Minibinder mutations against a MalT-like TPR region domain

The target is a MalT-like TPR region domain-containing protein from Actinomycetes.

Target sequence: MLDEMQREATELFQAGEYTHALAEFSVLREIRARREGPYSLMCLCNLHDVIRCLVHLGKWEACEPLCRDLLAKYMFTHGPTDPDTVDVVGHMATTLSGLGRHTEAAELYGRTADALAAAGQHRKALVMRDAAAAALAGAPTARP

Starting binder: SSSSDDDEDDDDEEEELEEVEELLLYFLRALRRFKRRVSSSDDDDDDLIEEIDEAIDRVERGLSALRSGGSSGGSFGGVFREIVSNFSSIFRR

The predicted pose of the binder on its target:
Amino acid sequence: MLDEMQREATELFQAGEYTHALAEFSVLREIRARREGPYSLMCLCNLHDVIRCLVHLGKWEACEPLCRDLLAKYMFTHGPTDPDTVDVVGHMATTLSGLGRHTEAAELYGRTADALAAAGQHRKALVMRDAAAAALAGAPTARP
Amino acid sequence: SSSSDDDEDDDDEEEELEEVEELLLYFLRALRRFKRRVSSSDDDDDDLIEEIDEAIDRVERGLSALRSGGSSGGSFGGVFREIVSNFSSIFRR
């Protein structure tokens, strides 16, 4: 039952029907939060799916609080260097940049780079430091 | 916001209202499909079915209000963000 709904929503997403997929993933997220708990893996996966839809739709104001929620939950359940946590950092930074909050995006990338370096993942840390620099370089230059 | 800004935001408001309507229609479709599957599976989940029915009713009311009153509604522009940010809070209101 839920697996069929998940497959259908994924097909909509792959077809580029992001508003439709967003609705389906949001319903799945609520159902799984009620049946399995808001920290269950499948509930977090559906929240991650919702975020992917919002990024494609460019709905930054809606996306930001969801990214913040998922990132906090992934930090607790997976830790700061897990690939899923790092993926959400990327979505959060994209969302922050879309809102014009470039310094916050760079700070997020910087903290992620520090965590990766502390874990010995120096190549990945360098990628995050480059992303932080790119976020600042993308800040509006019209002011001067 | 104030009446001094309405003319400059007409295109953004119209697009947001169209997106809200589209999202509400897809929510309705998803909720009705899910209700059908829960009802046929006999998982003994009457509380879930009741919650789905309440959500459907609220989405239908929201859609009706959007269609009959639409232009008054900076509040309906906010509904899109609320639906996306917290599904249950929109439907429980």
């Amino acid at each position: 039952m839920l697996d069929e709904m998940q497959r259908e929503a994924t097909e909509l997403f792959q077809a580029g029907e992001y508003t439709h997929a967003l609705a389906e993933f949001s319903v799945l997220r609520e159902i799984r939060a009620r049946r399995e708990g808001p920290y269950s893996l499948m509930c977090l996966c559906n929240l991650h799916d919702v975020i992917r839809c919002l990024v494609h739709l460019g709905k930054w104001e809606a996306c930001e609080p969801l990214c913040r929620d998922l990132l906090a939950k992934y930090m607790f359940t997976h830790g700061p260097t897990d690939p899923d946590t790092v993926d959400v950092v990327g979505h959060m930074a994209t969302t922050l940049s879309g809102l014009g909050r470039h310094t916050e995006a760079a700070e997020l990338y910087g903290r992620t780079a520090d965590a990766l370096a502390a874990a010995g993942q120096h190549r990945k840390a360098l990628v995050m430091r480059d992303a932080a620099a790119a976020a600042l370089a993308g800040a509006p230059t019209a002011r001067p | 916001s104030s009446s001094s800004d309405d003319d400059e935001d007409d295109d953004d408001e119209e697009e947001e209202l169209e997106e809200v309507e589209e999202l509400l229609l897809y929510f309705l479709r998803a909720l009705r499909r899910f209700k059908r599957r829960v009802s046929s599976s006999d998982d003994d989940d009457d509380d879930l079915i009741e919650e789905i029915d309440e959500a459907i009713d609220r989405v239908e009311r929201g859609l009706s209000a959007l269609r009959s009153g639409g232009s008054s509604g900076g509040s309906f522009g906010g509904v899109f963000r609320e639906i996306v940010s917290n599904f249950s809070s929109i439907f429980r209101r």

All structures and binding outcomes here are computer predictions rather than measurements.

1. Problem: The starting binder is the first template, meaning the best design so far. Its Asp47, in helix 2, has no steady target contact. Would Asp47Glu disrupt predicted binding? Solution: No, modelled binding looks undisturbed. The longer acid also finds no lasting partner, and the template stays.

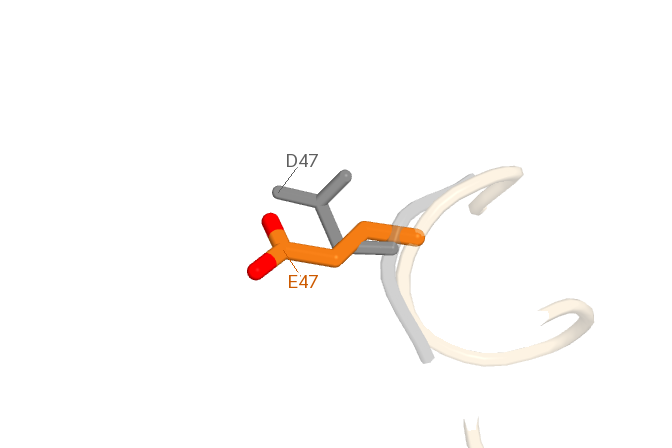
Binder mutation Asp47Glu, with the old side chain gray and the new one orange; target residues, blue in close-ups, are too distant to appear here. Each close-up shows one of several predicted models, with close polar atoms joined by dashes; the text follows the consensus of the predictions, so the two can differ.

2. Problem: Binder Ala30, in helix 1, rests against target Glu24. Is the Ala30Ile mutant a stronger predicted binder? Solution: No, it is computed to be weaker. Ile30 reaches target Ala23 as well, but binder Leu23, Leu31 and Phe80 each lose a contact. The branched side chain probably crowds a close fit.

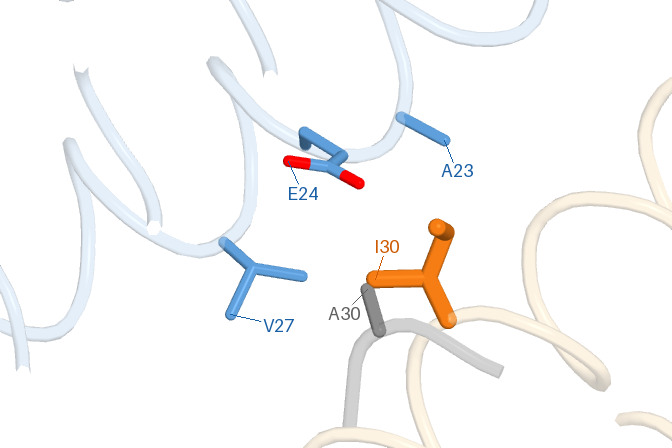
Ala30Ile beside target Ala23, Glu24 and Val27.

3. Problem: Leu23, in binder helix 1, lies against target Thr19 and Leu22. Would Leu23Asn make a stronger or a weaker candidate? Solution: Weaker, the prediction suggests. Asn23 only grazes those residues, and binder Glu22 loses touch with Thr19. A shorter, polar side chain seems a poor cover for this partly hydrophobic patch.

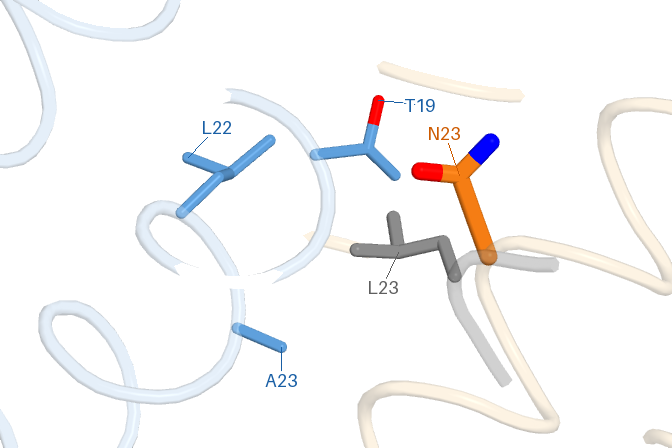
Leu23Asn beside target Thr19, Leu22 and Ala23.

4. Problem: Binder Tyr26, in helix 1, sits on target Thr19 and His20. Is it true, as a colleague expects, that Tyr26Gln binds more poorly than the template? Solution: Yes, the prediction agrees. Gln26 keeps both partners, so the difference may lie in the broad, rigid surface that an aromatic ring offers them.

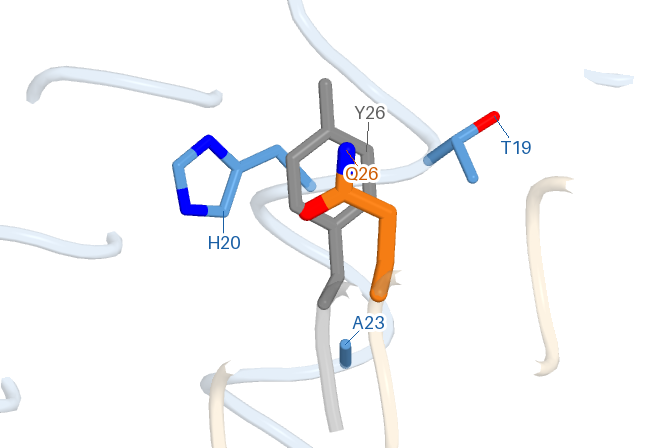
Tyr26Gln beside target Thr19, His20 and Ala23.

5. Problem: Arg33, in binder helix 1, forms salt bridges with target Glu8 and Glu24. Could you check whether Arg33Tyr gives the target a stronger predicted partner? Solution: No, an equivalent one, so the template stays. Tyr33 gives up the bridges and leans on target Met5, while binder Arg37 loses its own bridge to Glu8. The new nonpolar packing may offset the lost charge pairs.

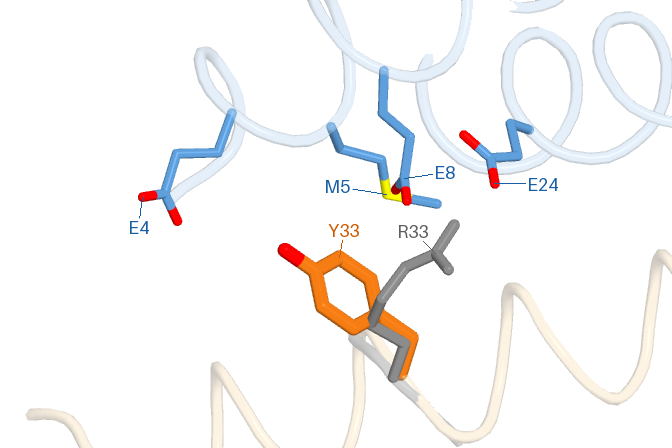
Arg33Tyr among target Glu4, Met5, Glu8 and Glu24.

6. Problem: Binder Ala30 in the template touches the acidic target residue Glu24. Any predicted binding benefit from Ala30Arg? Solution: None; it is a severe liability in the model, which cannot place the binder reliably. Opposite charges can attract, but arginine probably needs far more room than this site offers, in keeping with the isoleucine result.

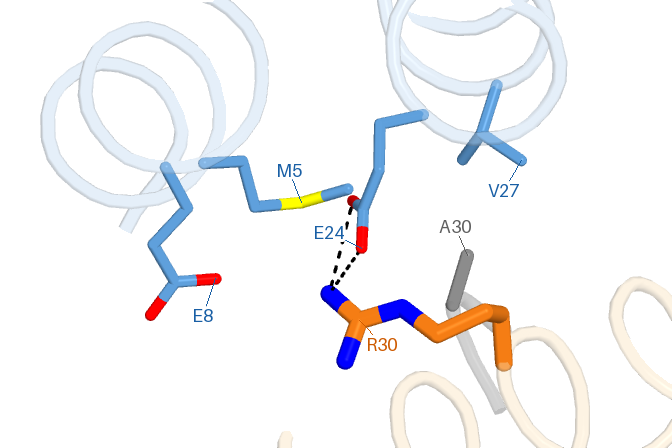
Ala30Arg among target Met5, Glu8, Glu24 and Val27.

7. Problem: Glu51, in binder helix 2, makes a salt bridge with target Arg34. Would Glu51Met disrupt modelled binding? Solution: No, predicted binding looks undisturbed, and the template is unchanged. Met51 lies against target Ile31 and Arg34. Arginine has a hydrocarbon stem as well as a charged tip, so flexible nonpolar packing plausibly stands in for the bridge.

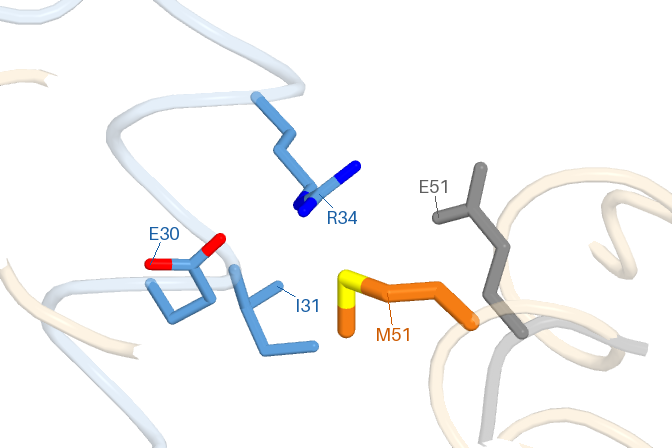
Glu51Met beside target Glu30, Ile31 and Arg34.

8. Problem: Binder Arg33 pairs with target Glu8 and Glu24 in the template. Is the Arg33Lys mutant a stronger predicted binder? Solution: Yes, stronger, and it becomes the template. Lys33 preserves both bridges, while target Arg34 gains a salt bridge from binder Asp45 and packing from binder Leu48. The slimmer cation may let the binder settle more favorably, with the gain arising away from the mutation.

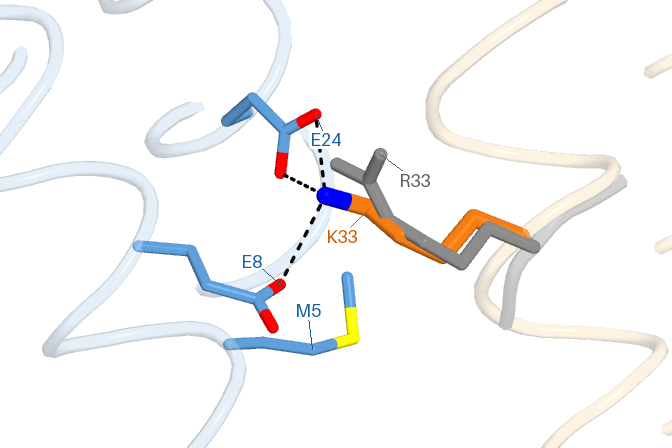
Arg33Lys beside target Met5, Glu8 and Glu24.

9. Problem: Asp43, in the binder loop between helices 1 and 2, has no lasting target partner. Would Asp43Leu make a stronger or a weaker candidate? Solution: Neither; it seems equivalent in the prediction and is not carried forward. Leu43 does reach target Arg35, but this probably peripheral contact appears to add little.

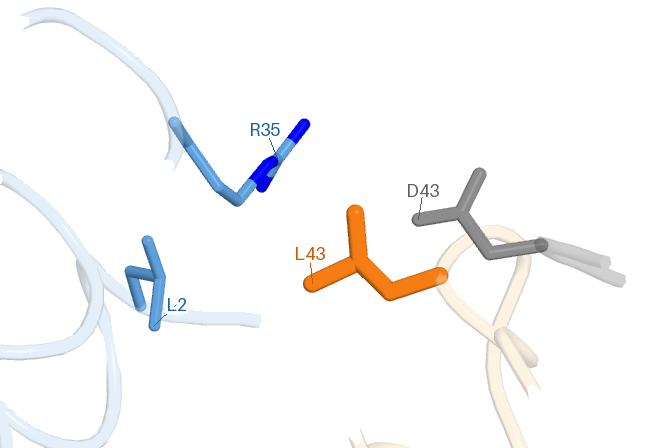
Asp43Leu near target Leu2 and Arg35.

10. Problem: Val38, at the end of binder helix 1, touches target Met1. Is a colleague right to expect that Val38Asn binds more poorly than the template? Solution: No, it is predicted to bind far more strongly, and it becomes the template, retaining Lys33. Asn38 still touches Met1, so its own contacts do not explain the gain. In binder helix 3, Phe76 picks up target Leu22 and Lys59, contacts that Leu23 and Phe80 respectively give up. Asparagine often suits helix ends and may allow this repacking, though that is conjecture.

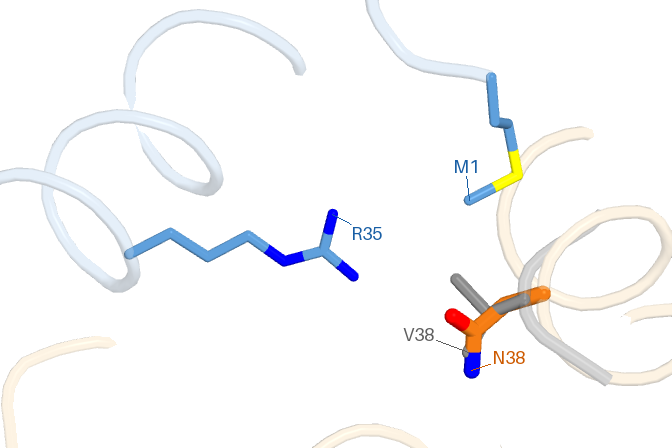
Val38Asn near target Met1 and Arg35.

11. Problem: Binder Glu51 now both packs against target Arg34 and pairs with its charge. Could you check whether Glu51Leu gives the target a stronger predicted partner? Solution: No, a weaker one. Leu51 keeps the packing without the bridge, and binder Phe76 loses target Leu22 and Lys59. Methionine was tolerated on an earlier template, so charge alone is an unlikely explanation. Leucine, which does not reach target Ile31, may compensate less well, or this template may be more sensitive.

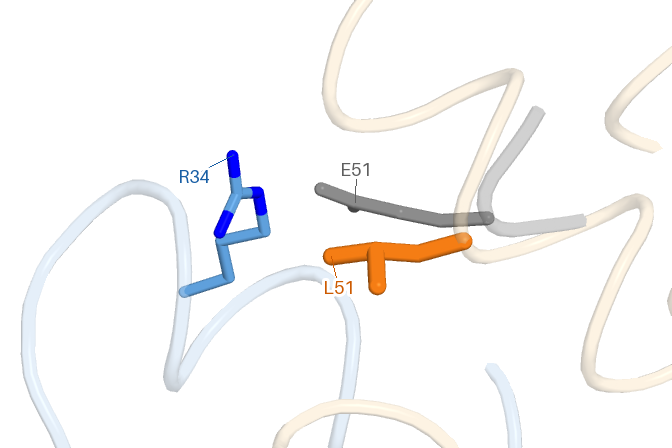
Glu51Leu beside target Arg34.

12. Problem: In the present template, binder Asp47 just brushes target Arg34. Any predicted binding benefit from Asp47Glu in this setting? Solution: No benefit and no harm in the model, so Asp47 stays. Glu47 is equally marginal against Arg34, suggesting that an extra methylene is too little to make this position count.

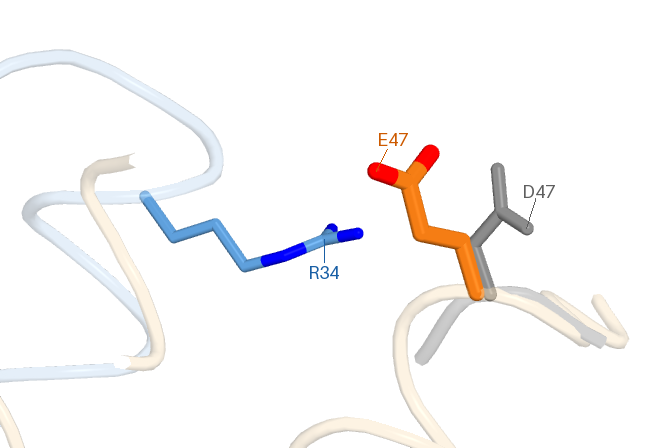
Asp47Glu near target Arg34.

13. Problem: Binder Ala30 now nestles against target Glu24 and Val27. Would Ala30Lys disrupt predicted binding? Solution: Yes, modelled binding is badly disrupted, and no trustworthy arrangement of the complex emerges. Isoleucine, arginine and lysine all fare worse than alanine, which points to a shortage of space where helix 1 meets the target.

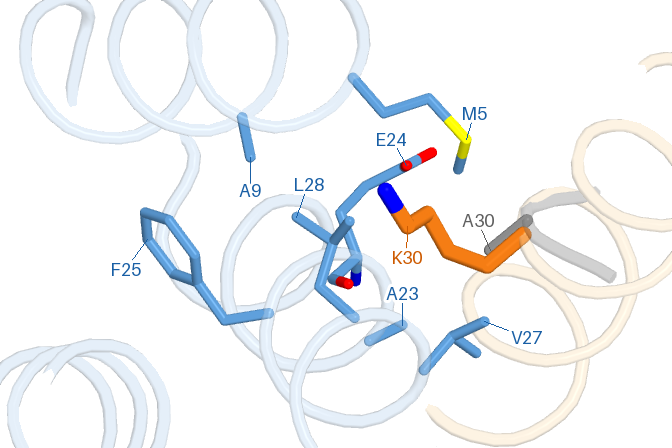
Ala30Lys laid onto the template's pose, with target residues including Met5, Ala23, Glu24, Val27 and Leu28.

14. Problem: Phe76, in binder helix 3, contacts target Thr19, Leu22 and Lys59. Is the Phe76Val mutant a stronger predicted binder? Solution: No, it is computed to be much weaker. Val76 holds on to none of them. Binder Leu23 and Phe80 return to Leu22 and Lys59 respectively, evidently without making up the loss. Valine is probably too short to span the patch covered by the ring.

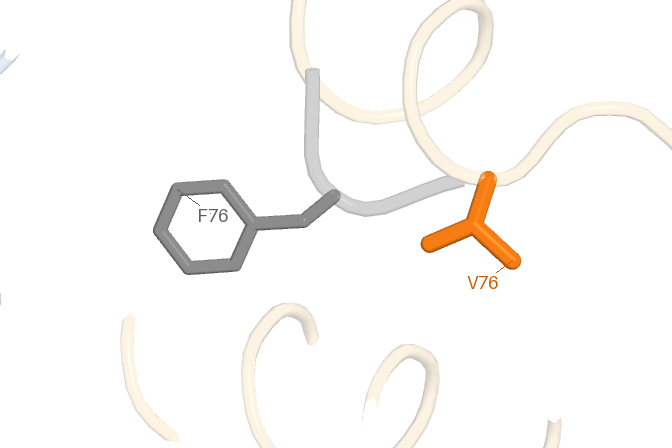
Phe76Val, with the old binder laid onto the new pose and no target residue near enough to draw.

15. Problem: Binder Tyr26 still covers target Thr19 and His20. Would Tyr26Ala make a stronger or a weaker candidate? Solution: Much weaker, going by the prediction. Ala26 remains next to both residues and binder Arg29 forms a hydrogen bond to His20, but binder Phe34 slips off target Met1 and Leu2. Together with the glutamine result, this suggests that the ring supplies surface area and helps seat the whole helix.

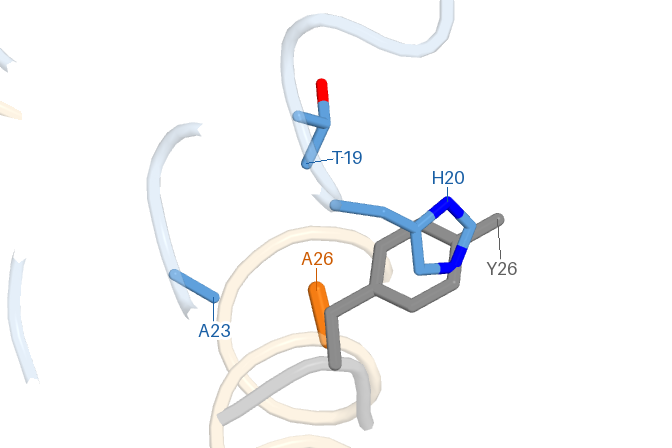
Tyr26Ala beside target Thr19, His20 and Ala23.

16. Problem: Phe87, in binder helix 3, rests on target Glu30. Is it true, as a colleague expects, that Phe87Leu binds more poorly than the template? Solution: No, predicted binding is comparable, and the template stands. Leu87 retains the contact, although binder Ser88 loses its hydrogen bond to Glu30. Hydrophobic bulk seems sufficient here, without a ring.

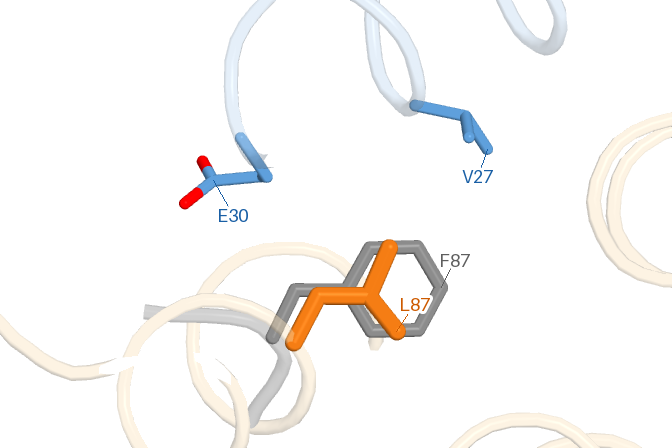
Phe87Leu beside target Val27 and Glu30.

17. Problem: Phe34, in binder helix 1, contacts target Met1, Leu2, Met5 and Ile31. Could you check whether Phe34Leu gives the target a stronger predicted partner? Solution: No, a far weaker one. Leu34 keeps Met1 and Ile31 but misses Leu2 and Met5. Binder Leu48 and Glu51 also stop packing against target Arg34, and Phe76 leaves target Leu22. Leucine probably underfills this hydrophobic pocket, unsettling contacts well beyond it.

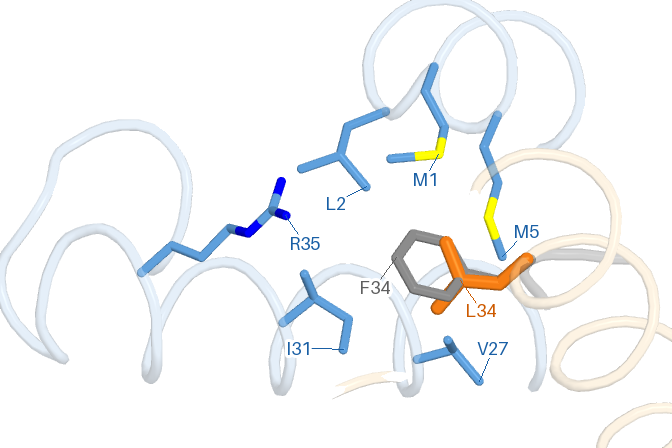
Phe34Leu among target Met1, Leu2, Met5, Val27, Ile31 and Arg35.

The best design overall is Arg33Lys+Val38Asn, which has a confidently modelled interface and is predicted to bind far better than the starting binder.

Final binder: SSSSDDDEDDDDEEEELEEVEELLLYFLRALRKFKRRNSSSDDDDDDLIEEIDEAIDRVERGLSALRSGGSSGGSFGGVFREIVSNFSSIFRR

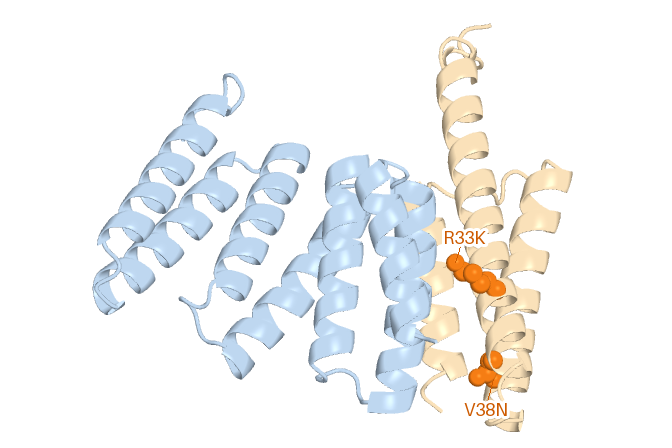
The final complex, with the target pale blue, the binder pale orange and the side chains of Lys33 and Asn38 as orange spheres.

For this target, the predictions favor aromatic rings at three binder positions: Tyr26 over target Thr19 and His20, Phe34 in the pocket of target Met1, Leu2, Met5 and Ile31, and Phe76 across target Thr19, Leu22 and Lys59. Shrinking any of them is costly in the model. They also favor hydrophobic leucine over asparagine at binder position 23, and a small alanine at position 30, where bulk is to be avoided even when it offers a complementary charge.

Among polar residues, the predictions favor binder Lys33 facing target Glu8 and Glu24, and binder Asn38 near target Met1, though the reason for the latter remains uncertain. Target Arg34 is served by binder Asp45, Leu48 and Glu51; position 51 tolerated methionine on the starting binder, but leucine is disfavored on the final one. Binder positions 43, 47 and 87 appear indifferent to the mutations tried.